Antibody variants against the archaeal protein translation factor SUI1 homolog

The starting design was an antibody Fv that engaged the archaeal protein translation factor SUI1 homolog through both its heavy chain (HC) and light chain (LC). All structures and binding outcomes were computational predictions, and none was measured.

Target sequence: MPEICPKCGLPKEICACDILDKEEVRKIKVYATKKRFRKLVTIIEGLDGERLEQTAKELKQKLACGGTVKDGVIILQGNHTQKMKAMLKAQNYPEESITVIYGLN

Starting design: VH: EVQLVQSGAEVKKPGSSVKVSCKASGGGLSFFLVSWVRQAPGQGLEWMGGILSFWDAANYAQKFQGRVTITADESTSTAYMELSSLRSEDTAVYYCARRGVTITELGKDSWGQGTLVTVSS VL: NFMLTQPHSVSESPGKTVTISCTRSSGKIENYKVYWYQQRPGSAPTTVIYRNNKRPSGVPDRFSGSIDSSSNSASLTISGLKTEDEADYYCQSWDDSLQQFVFGGGTKLTVL

The two are predicted to dock like this:
Amino acid sequence: MPEICPKCGLPKEICACDILDKEEVRKIKVYATKKRFRKLVTIIEGLDGERLEQTAKELKQKLACGGTVKDGVIILQGNHTQKMKAMLKAQNYPEESITVIYGLN
Amino acid sequence: EVQLVQSGAEVKKPGSSVKVSCKASGGGLSFFLVSWVRQAPGQGLEWMGGILSFWDAANYAQKFQGRVTITADESTSTAYMELSSLRSEDTAVYYCARRGVTITELGKDSWGQGTLVTVSS
Amino acid sequence: NFMLTQPHSVSESPGKTVTISCTRSSGKIENYKVYWYQQRPGSAPTTVIYRNNKRPSGVPDRFSGSIDSSSNSASLTISGLKTEDEADYYCQSWDDSLQQFVFGGGTKLTVL
Repeated sequence: MPEICPKCGLPKEICACDILDKEEVRKIKVYATKKRFRKLVTIIEGLDGERLEQTAKELKQKLACGGTVKDGVIILQGNHTQKMKAMLKAQNYPEESITVIYGLN
Repeated sequence: EVQLVQSGAEVKKPGSSVKVSCKASGGGLSFFLVSWVRQAPGQGLEWMGGILSFWDAANYAQKFQGRVTITADESTSTAYMELSSLRSEDTAVYYCARRGVTITELGKDSWGQGTLVTVSS
Repeated sequence: NFMLTQPHSVSESPGKTVTISCTRSSGKIENYKVYWYQQRPGSAPTTVIYRNNKRPSGVPDRFSGSIDSSSNSASLTISGLKTEDEADYYCQSWDDSLQQFVFGGGTKLTVL
């Protein structure tokens, strides 16, 4: 049952309005969502393209999960939101650039 | 960089259906809103509907509800629009467009070249 | 019913500045995102502004978007007009009541 953002017309779980409307420097967004067939994944958006593939490789290895990179986004099998801020900090991403949306969408 | 290439022009009879394809090259469709927009001769743009293929979520303008079906195949990066029960007023150029929806893809919009569908007896 | 109202046409000389308005008939304009599209004669549209005031890569910075709460309208402003800017311009926004996107009626820009 997707709730639609009244500002932009996208499902609230994927829309960036809350982050962008704060007029902050573009940030890394992490959230869990159910893609088609109700498969639970963790999405990581906003990463630097130069580090994107290496970051994905290390996350998959350390979380022992499947995943891929598509359209500049890291997709990890399962809900890893609780650990993700710490893991991205360990890969030298600034904590202040990381926004994690907790909870199931 | 990303090009949306649509299928060719079609001539259709009233009461039939048309299915237009839209293939992305140089990028994907998964994290984009792919919309279908039509333009009758001499008229403005009209939004018909769109799909978020990663989520398998389609949304249709009320005017076309029941006549339009929008689908996507992520493996081939191709979206489709099927319009049924065609009438002469459905004669228009049909465009696909993709709009980035993630922080990574914002501002990476593309439009297809358009597909002329002519409905005549 | 929800409408986005644009002037039918505007004209201005090369080098000058033009503003195209897009007035929302219901709901406060500041609560919605506005998109702007350019369509040159015989061509597909292209996106020139997204999310009120942002430019896609490759769109010249002489194109800008703004919101005016007092008139409940969005505006596309084109400075330093060039003859290649002669086109139809459409705004688009979300209709929350019908859960669909809606285009404005379009504005023909003539550069004289």

Residues are numbered sequentially along each chain; antibody residues carry HC or LC, and unprefixed residues belong to the target. HC F31 and HC F54 lay against a strand surface formed by V41, I43, V73 and I75, with HC W55 nearby at T33 and I14. The third HC loop reached L10, L20, E45 and G46. The LC covered the loop from I4 to G9 and the helix bearing C17 and D21.

The mutation HC T104Q left the modelled interaction about as strong as at the start. Glutamine kept the threonine's hydrogen bond to the G46 backbone and leaned on G46 instead of G72, apparently an even exchange. It was not retained.

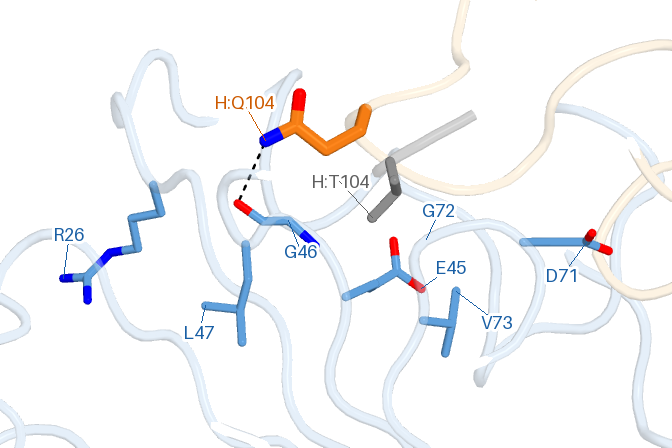
HC T104Q is shown near G46 and G72, with the old side chain gray, the new one orange and target residues blue. Here and below, any dashes link polar atoms that lie close in one sampled model; the text counts only contacts that most of the models share.

With HC W55V, the modelled interaction became far weaker. Tryptophan had rested against I14 and hydrogen-bonded to T33. The valine design could not be placed reliably, so its contacts were unknown, but a short side chain with no hydrogen-bond donor probably could not fill both roles. Tryptophan stayed.

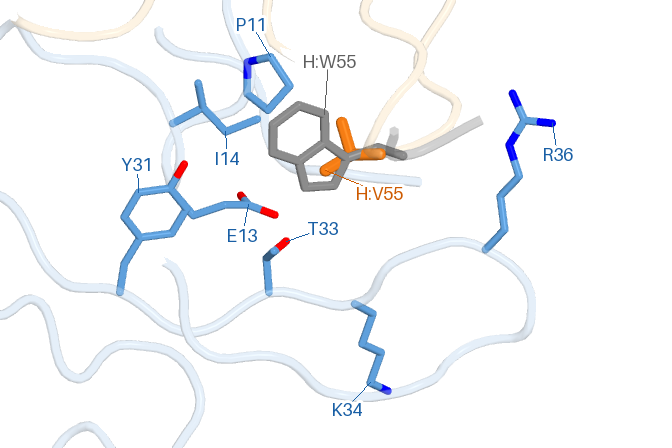
HC W55V is shown with I14, Y31 and T33.

Pairing HC T104Y with LC Y32L made little difference to predicted binding. The new HC tyrosine had no stable target contact, while the LC leucine gave up packing against P6 and only grazed K7. The contacts did not explain why these losses were tolerated. Neither mutation was kept.

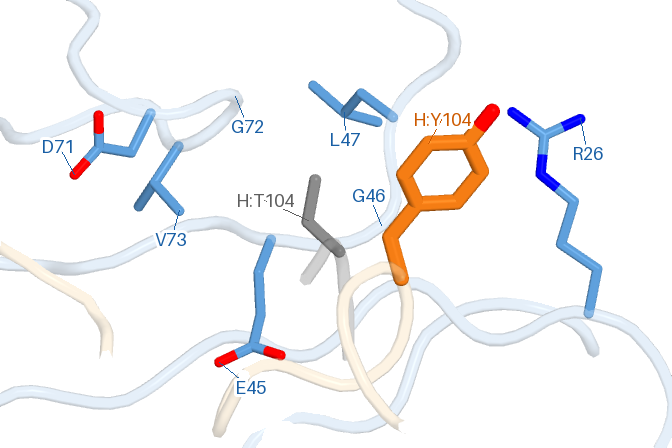
HC T104Y is shown beside E45, G46 and G72.

HC T104N strengthened the modelled interaction and gave the best design so far. Where threonine had hydrogen-bonded to the backbone of G46, asparagine reached those of both G46 and L47. Its short amide may have fitted this loop better than the longer glutamine, although the L47 bond did not persist in all later models.

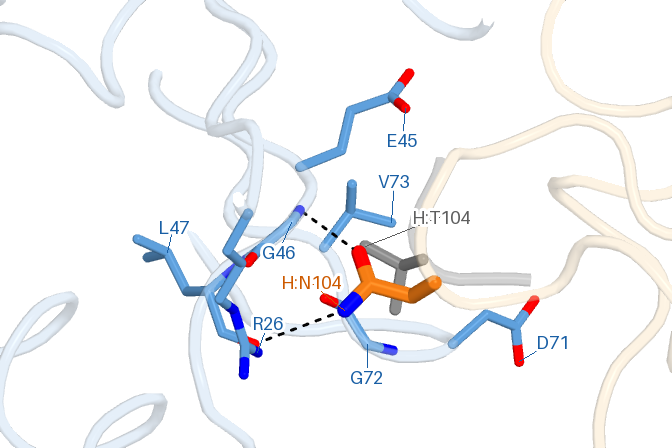
HC T104N is shown with G46, L47 and G72.

Adding HC S30D made the modelled interaction stronger again, and it was carried forward. Serine had touched K70 and made a backbone hydrogen bond to D71. Aspartate formed salt bridges with R36 and K70, and the framework residue HC E74 also gained one with R36. Negative charge appeared to suit this basic pair.

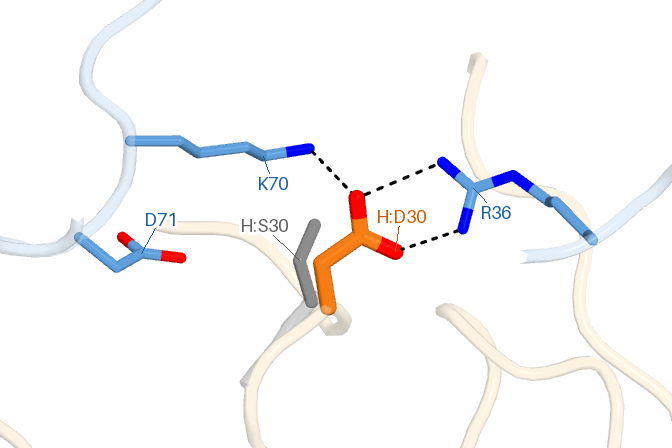
HC S30D is shown with R36, K70 and D71.

A design combining HC T102N and LC K33Y had a far weaker modelled interaction than the best design so far and was dropped. Asparagine stayed against E45 but lost the threonine's contact with V73. Tyrosine preserved the backbone hydrogen bond to K7 but could not replace the lysine's salt bridge to D21. Some packing elsewhere on R36, C8 and P6 also disappeared. Either mutation could have been responsible.

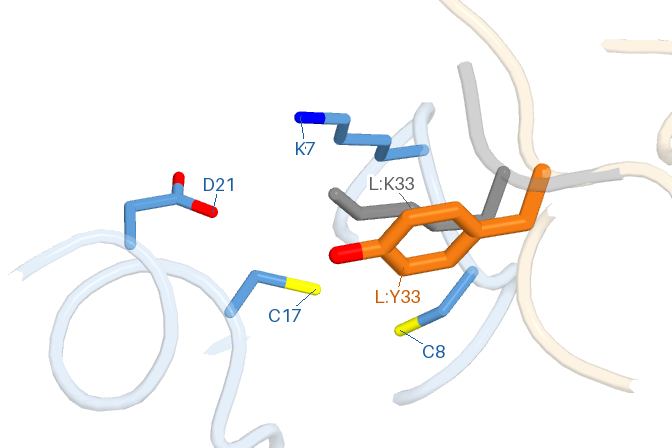
LC K33Y is shown among K7, C8, C17 and D21.

HC E105Q yielded a stronger modelled interaction and was retained. Glutamate had placed a negative charge close to D71, whereas glutamine hydrogen-bonded to that residue's backbone. The neutral amide probably relieved repulsion while supplying a donor at the same reach.

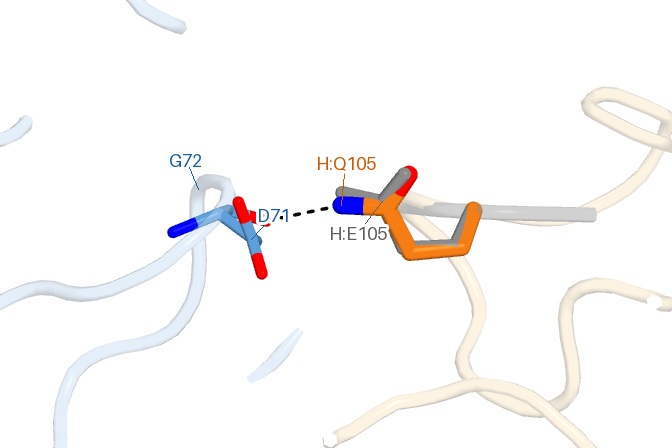
HC E105Q is shown next to D71 and G72.

When HC F54H and LC D96S were introduced together, the modelled interaction weakened sharply, and both were discarded. Phenylalanine had nestled against K35, V41, I43 and I75 while its backbone bonded to R36, and aspartate had touched P6. No dependable arrangement emerged for the new complex. A polar histidine may have suited the largely hydrophobic patch poorly, but its effect was not isolated.

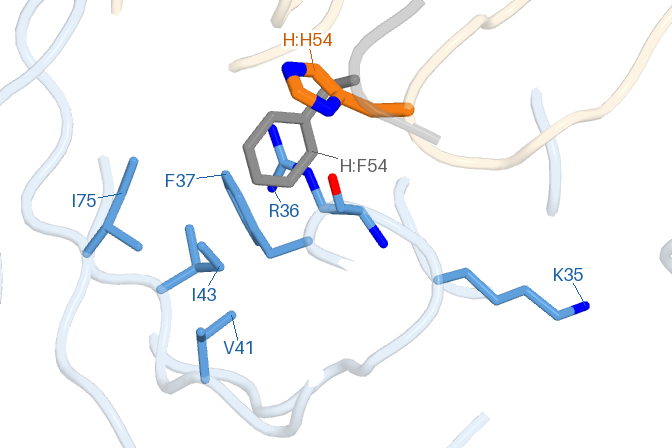
HC F54H is shown with K35, R36, V41, I43 and I75.

Predicted binding held steady with HC L106F. Leucine had contacted L20 on the helix, and phenylalanine extended to A16 as well. The added contact brought no evident benefit, so leucine remained.

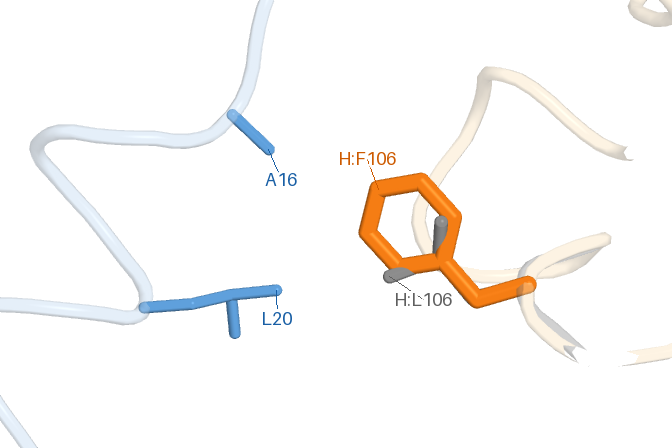
HC L106F is shown beside A16 and L20.

HC W55F made the modelled interaction much weaker and was rejected. Phenylalanine lay against I14 and T33 but lacked the indole nitrogen that could donate a hydrogen bond to T33. Together with the valine result, this suggested that the site needed tryptophan's donor, its larger ring or both.

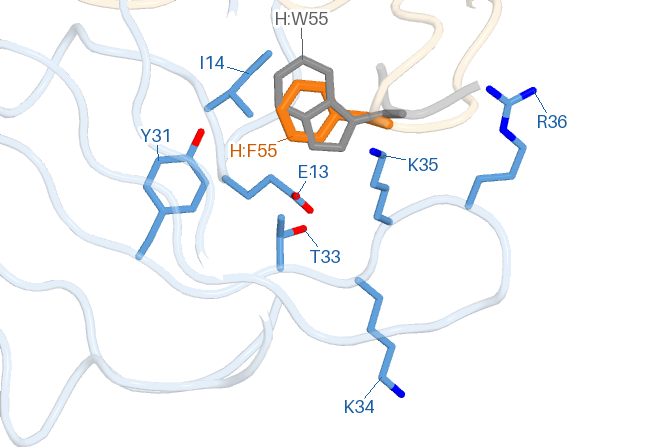
HC W55F is shown near I14, Y31 and T33.

After LC W94F, the modelled interaction was essentially unchanged. Phenylalanine covered I4, P6, C8 and G9 just as tryptophan had, so a smaller aromatic ring seemed sufficient on this loop. The mutation was not adopted.

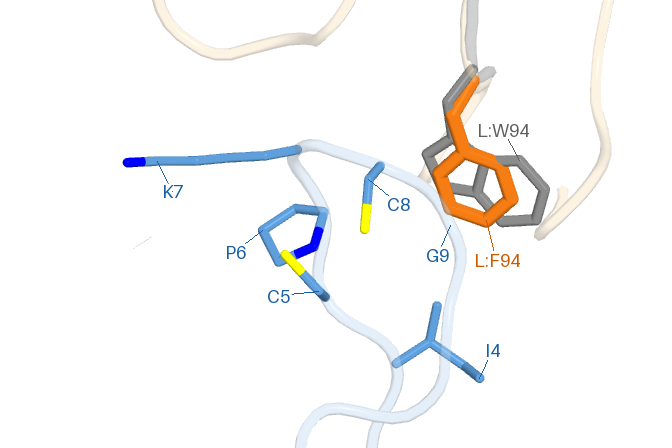
LC W94F is shown along the target segment from I4 to G9.

HC N104D weakened the modelled interaction, and asparagine was kept. In the best design so far, asparagine had hydrogen-bonded to the backbones of G46, L47 and G72. Of these bonds, aspartate retained only that to G46, and it brought a negative charge near E45. Repulsion and loss of the amide donor were both plausible causes.

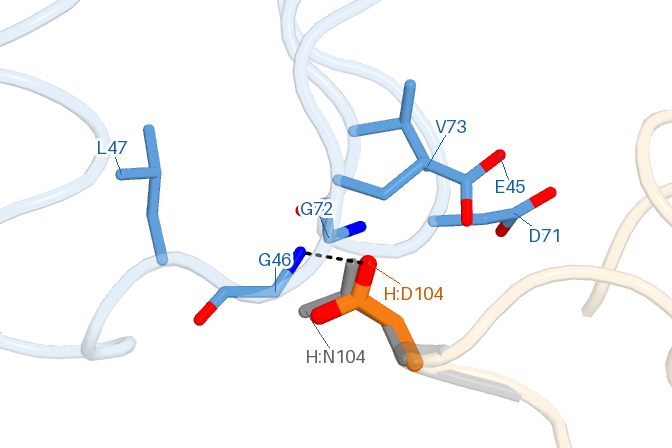
HC N104D is shown with E45, G46, L47 and G72.

The HC G27R design was about level with the best design so far in predicted binding and was set aside. Glycine had made no lasting contact, while arginine formed a salt bridge with D71. The cost of ordering a long side chain may have offset that attraction.

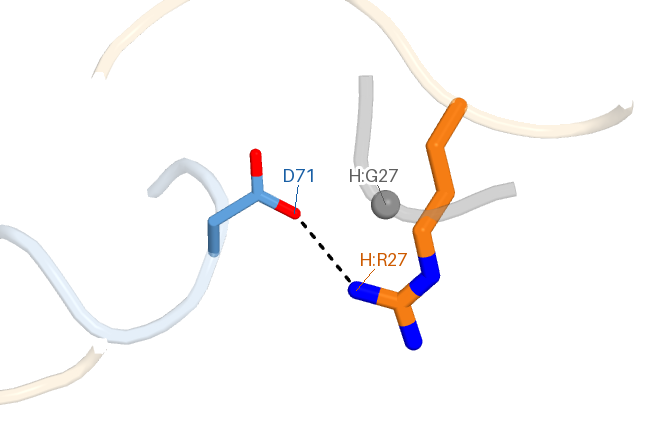
HC G27R is shown with D71.

Together, HC S53P and HC A57M strengthened the modelled interaction, and both were carried forward. Proline preserved the serine's backbone hydrogen bond to R36, and methionine reached P2 where alanine had made no consistent contact. A stiffer loop, the new hydrophobic contact or both might have helped; neither mutation was tested alone.

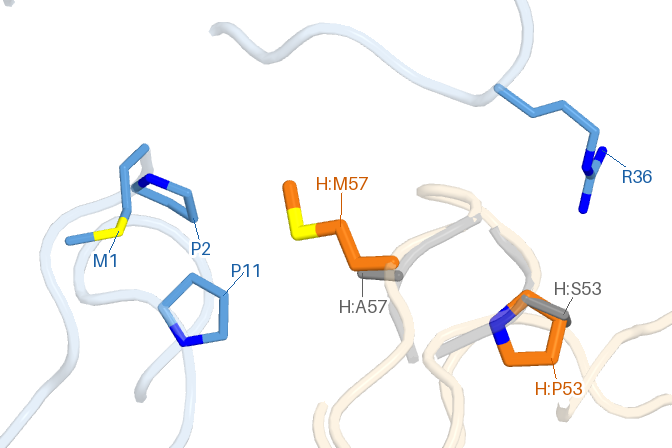
HC S53P and HC A57M are shown with P2, P11 and R36.

Combining HC N104T with LC W94Y produced a weaker modelled interaction, so neither was retained. Threonine, like asparagine in the preceding model, bonded to the G46 backbone and touched G72. Tyrosine covered the same loop residues as tryptophan. The contacts therefore did not explain the decline, though it agreed with the earlier advantage of asparagine over threonine.

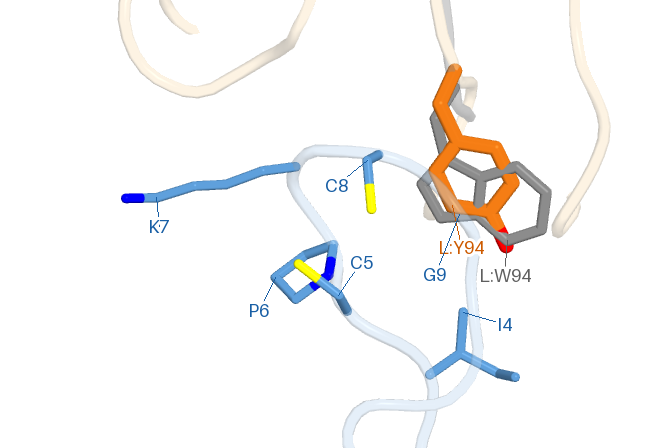
LC W94Y is shown with I4, P6, C8 and G9.

LC Y32R had no appreciable effect on the modelled interaction and was not kept. Tyrosine had rested on P6, whereas arginine only brushed P6 and K7. As in the design with leucine here, this packing appeared dispensable.

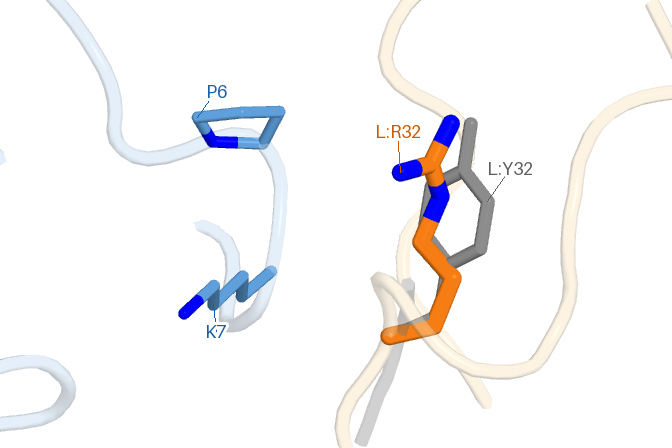
LC Y32R is shown beside P6 and K7.

The best design overall carried HC S30D, HC S53P, HC A57M, HC T104N and HC E105Q, with the LC unchanged. Its modelled interaction was far stronger than that of the starting design, and its interface was predicted with confidence.

Final design: VH: EVQLVQSGAEVKKPGSSVKVSCKASGGGLDFFLVSWVRQAPGQGLEWMGGILPFWDMANYAQKFQGRVTITADESTSTAYMELSSLRSEDTAVYYCARRGVTINQLGKDSWGQGTLVTVSS VL: NFMLTQPHSVSESPGKTVTISCTRSSGKIENYKVYWYQQRPGSAPTTVIYRNNKRPSGVPDRFSGSIDSSSNSASLTISGLKTEDEADYYCQSWDDSLQQFVFGGGTKLTVL

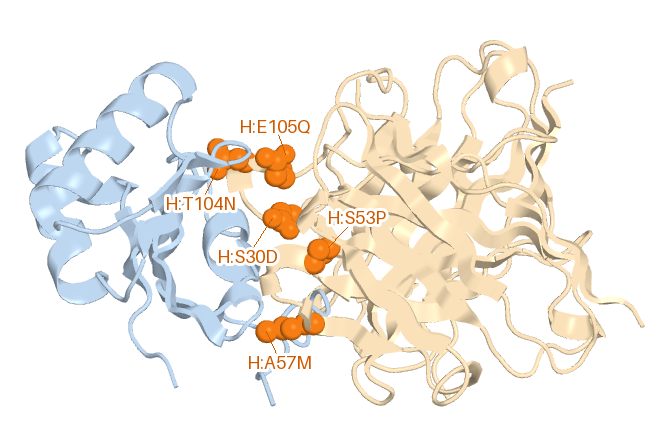
The final complex is shown with the target pale blue, the antibody pale orange and side chains that differ from the start as orange spheres.

The predictions favored an aromatic core surrounded by polar groups matched to the target's local charge. Tryptophan at HC 55, against I14 and T33, was the clearest requirement, while HC F31 and HC F54 covered the hydrophobic strand surface. Around them, the preferred residues were aspartate at HC 30 facing R36 and K70, asparagine at HC 104 and glutamine at HC 105 bonding to loop backbones, and proline at HC 53 paired with methionine at HC 57. On the other chain, LC K33 bridged to D21, and either tryptophan or phenylalanine served at LC 94.

The predictions disfavored smaller hydrophobic residues at HC 55 and acids near E45 or D71. They also argued against HC F54H with LC D96S and HC T102N with LC K33Y, although only as pairs. Extra contacts from arginine at HC 27 or phenylalanine at HC 106 offered no clear predicted gain.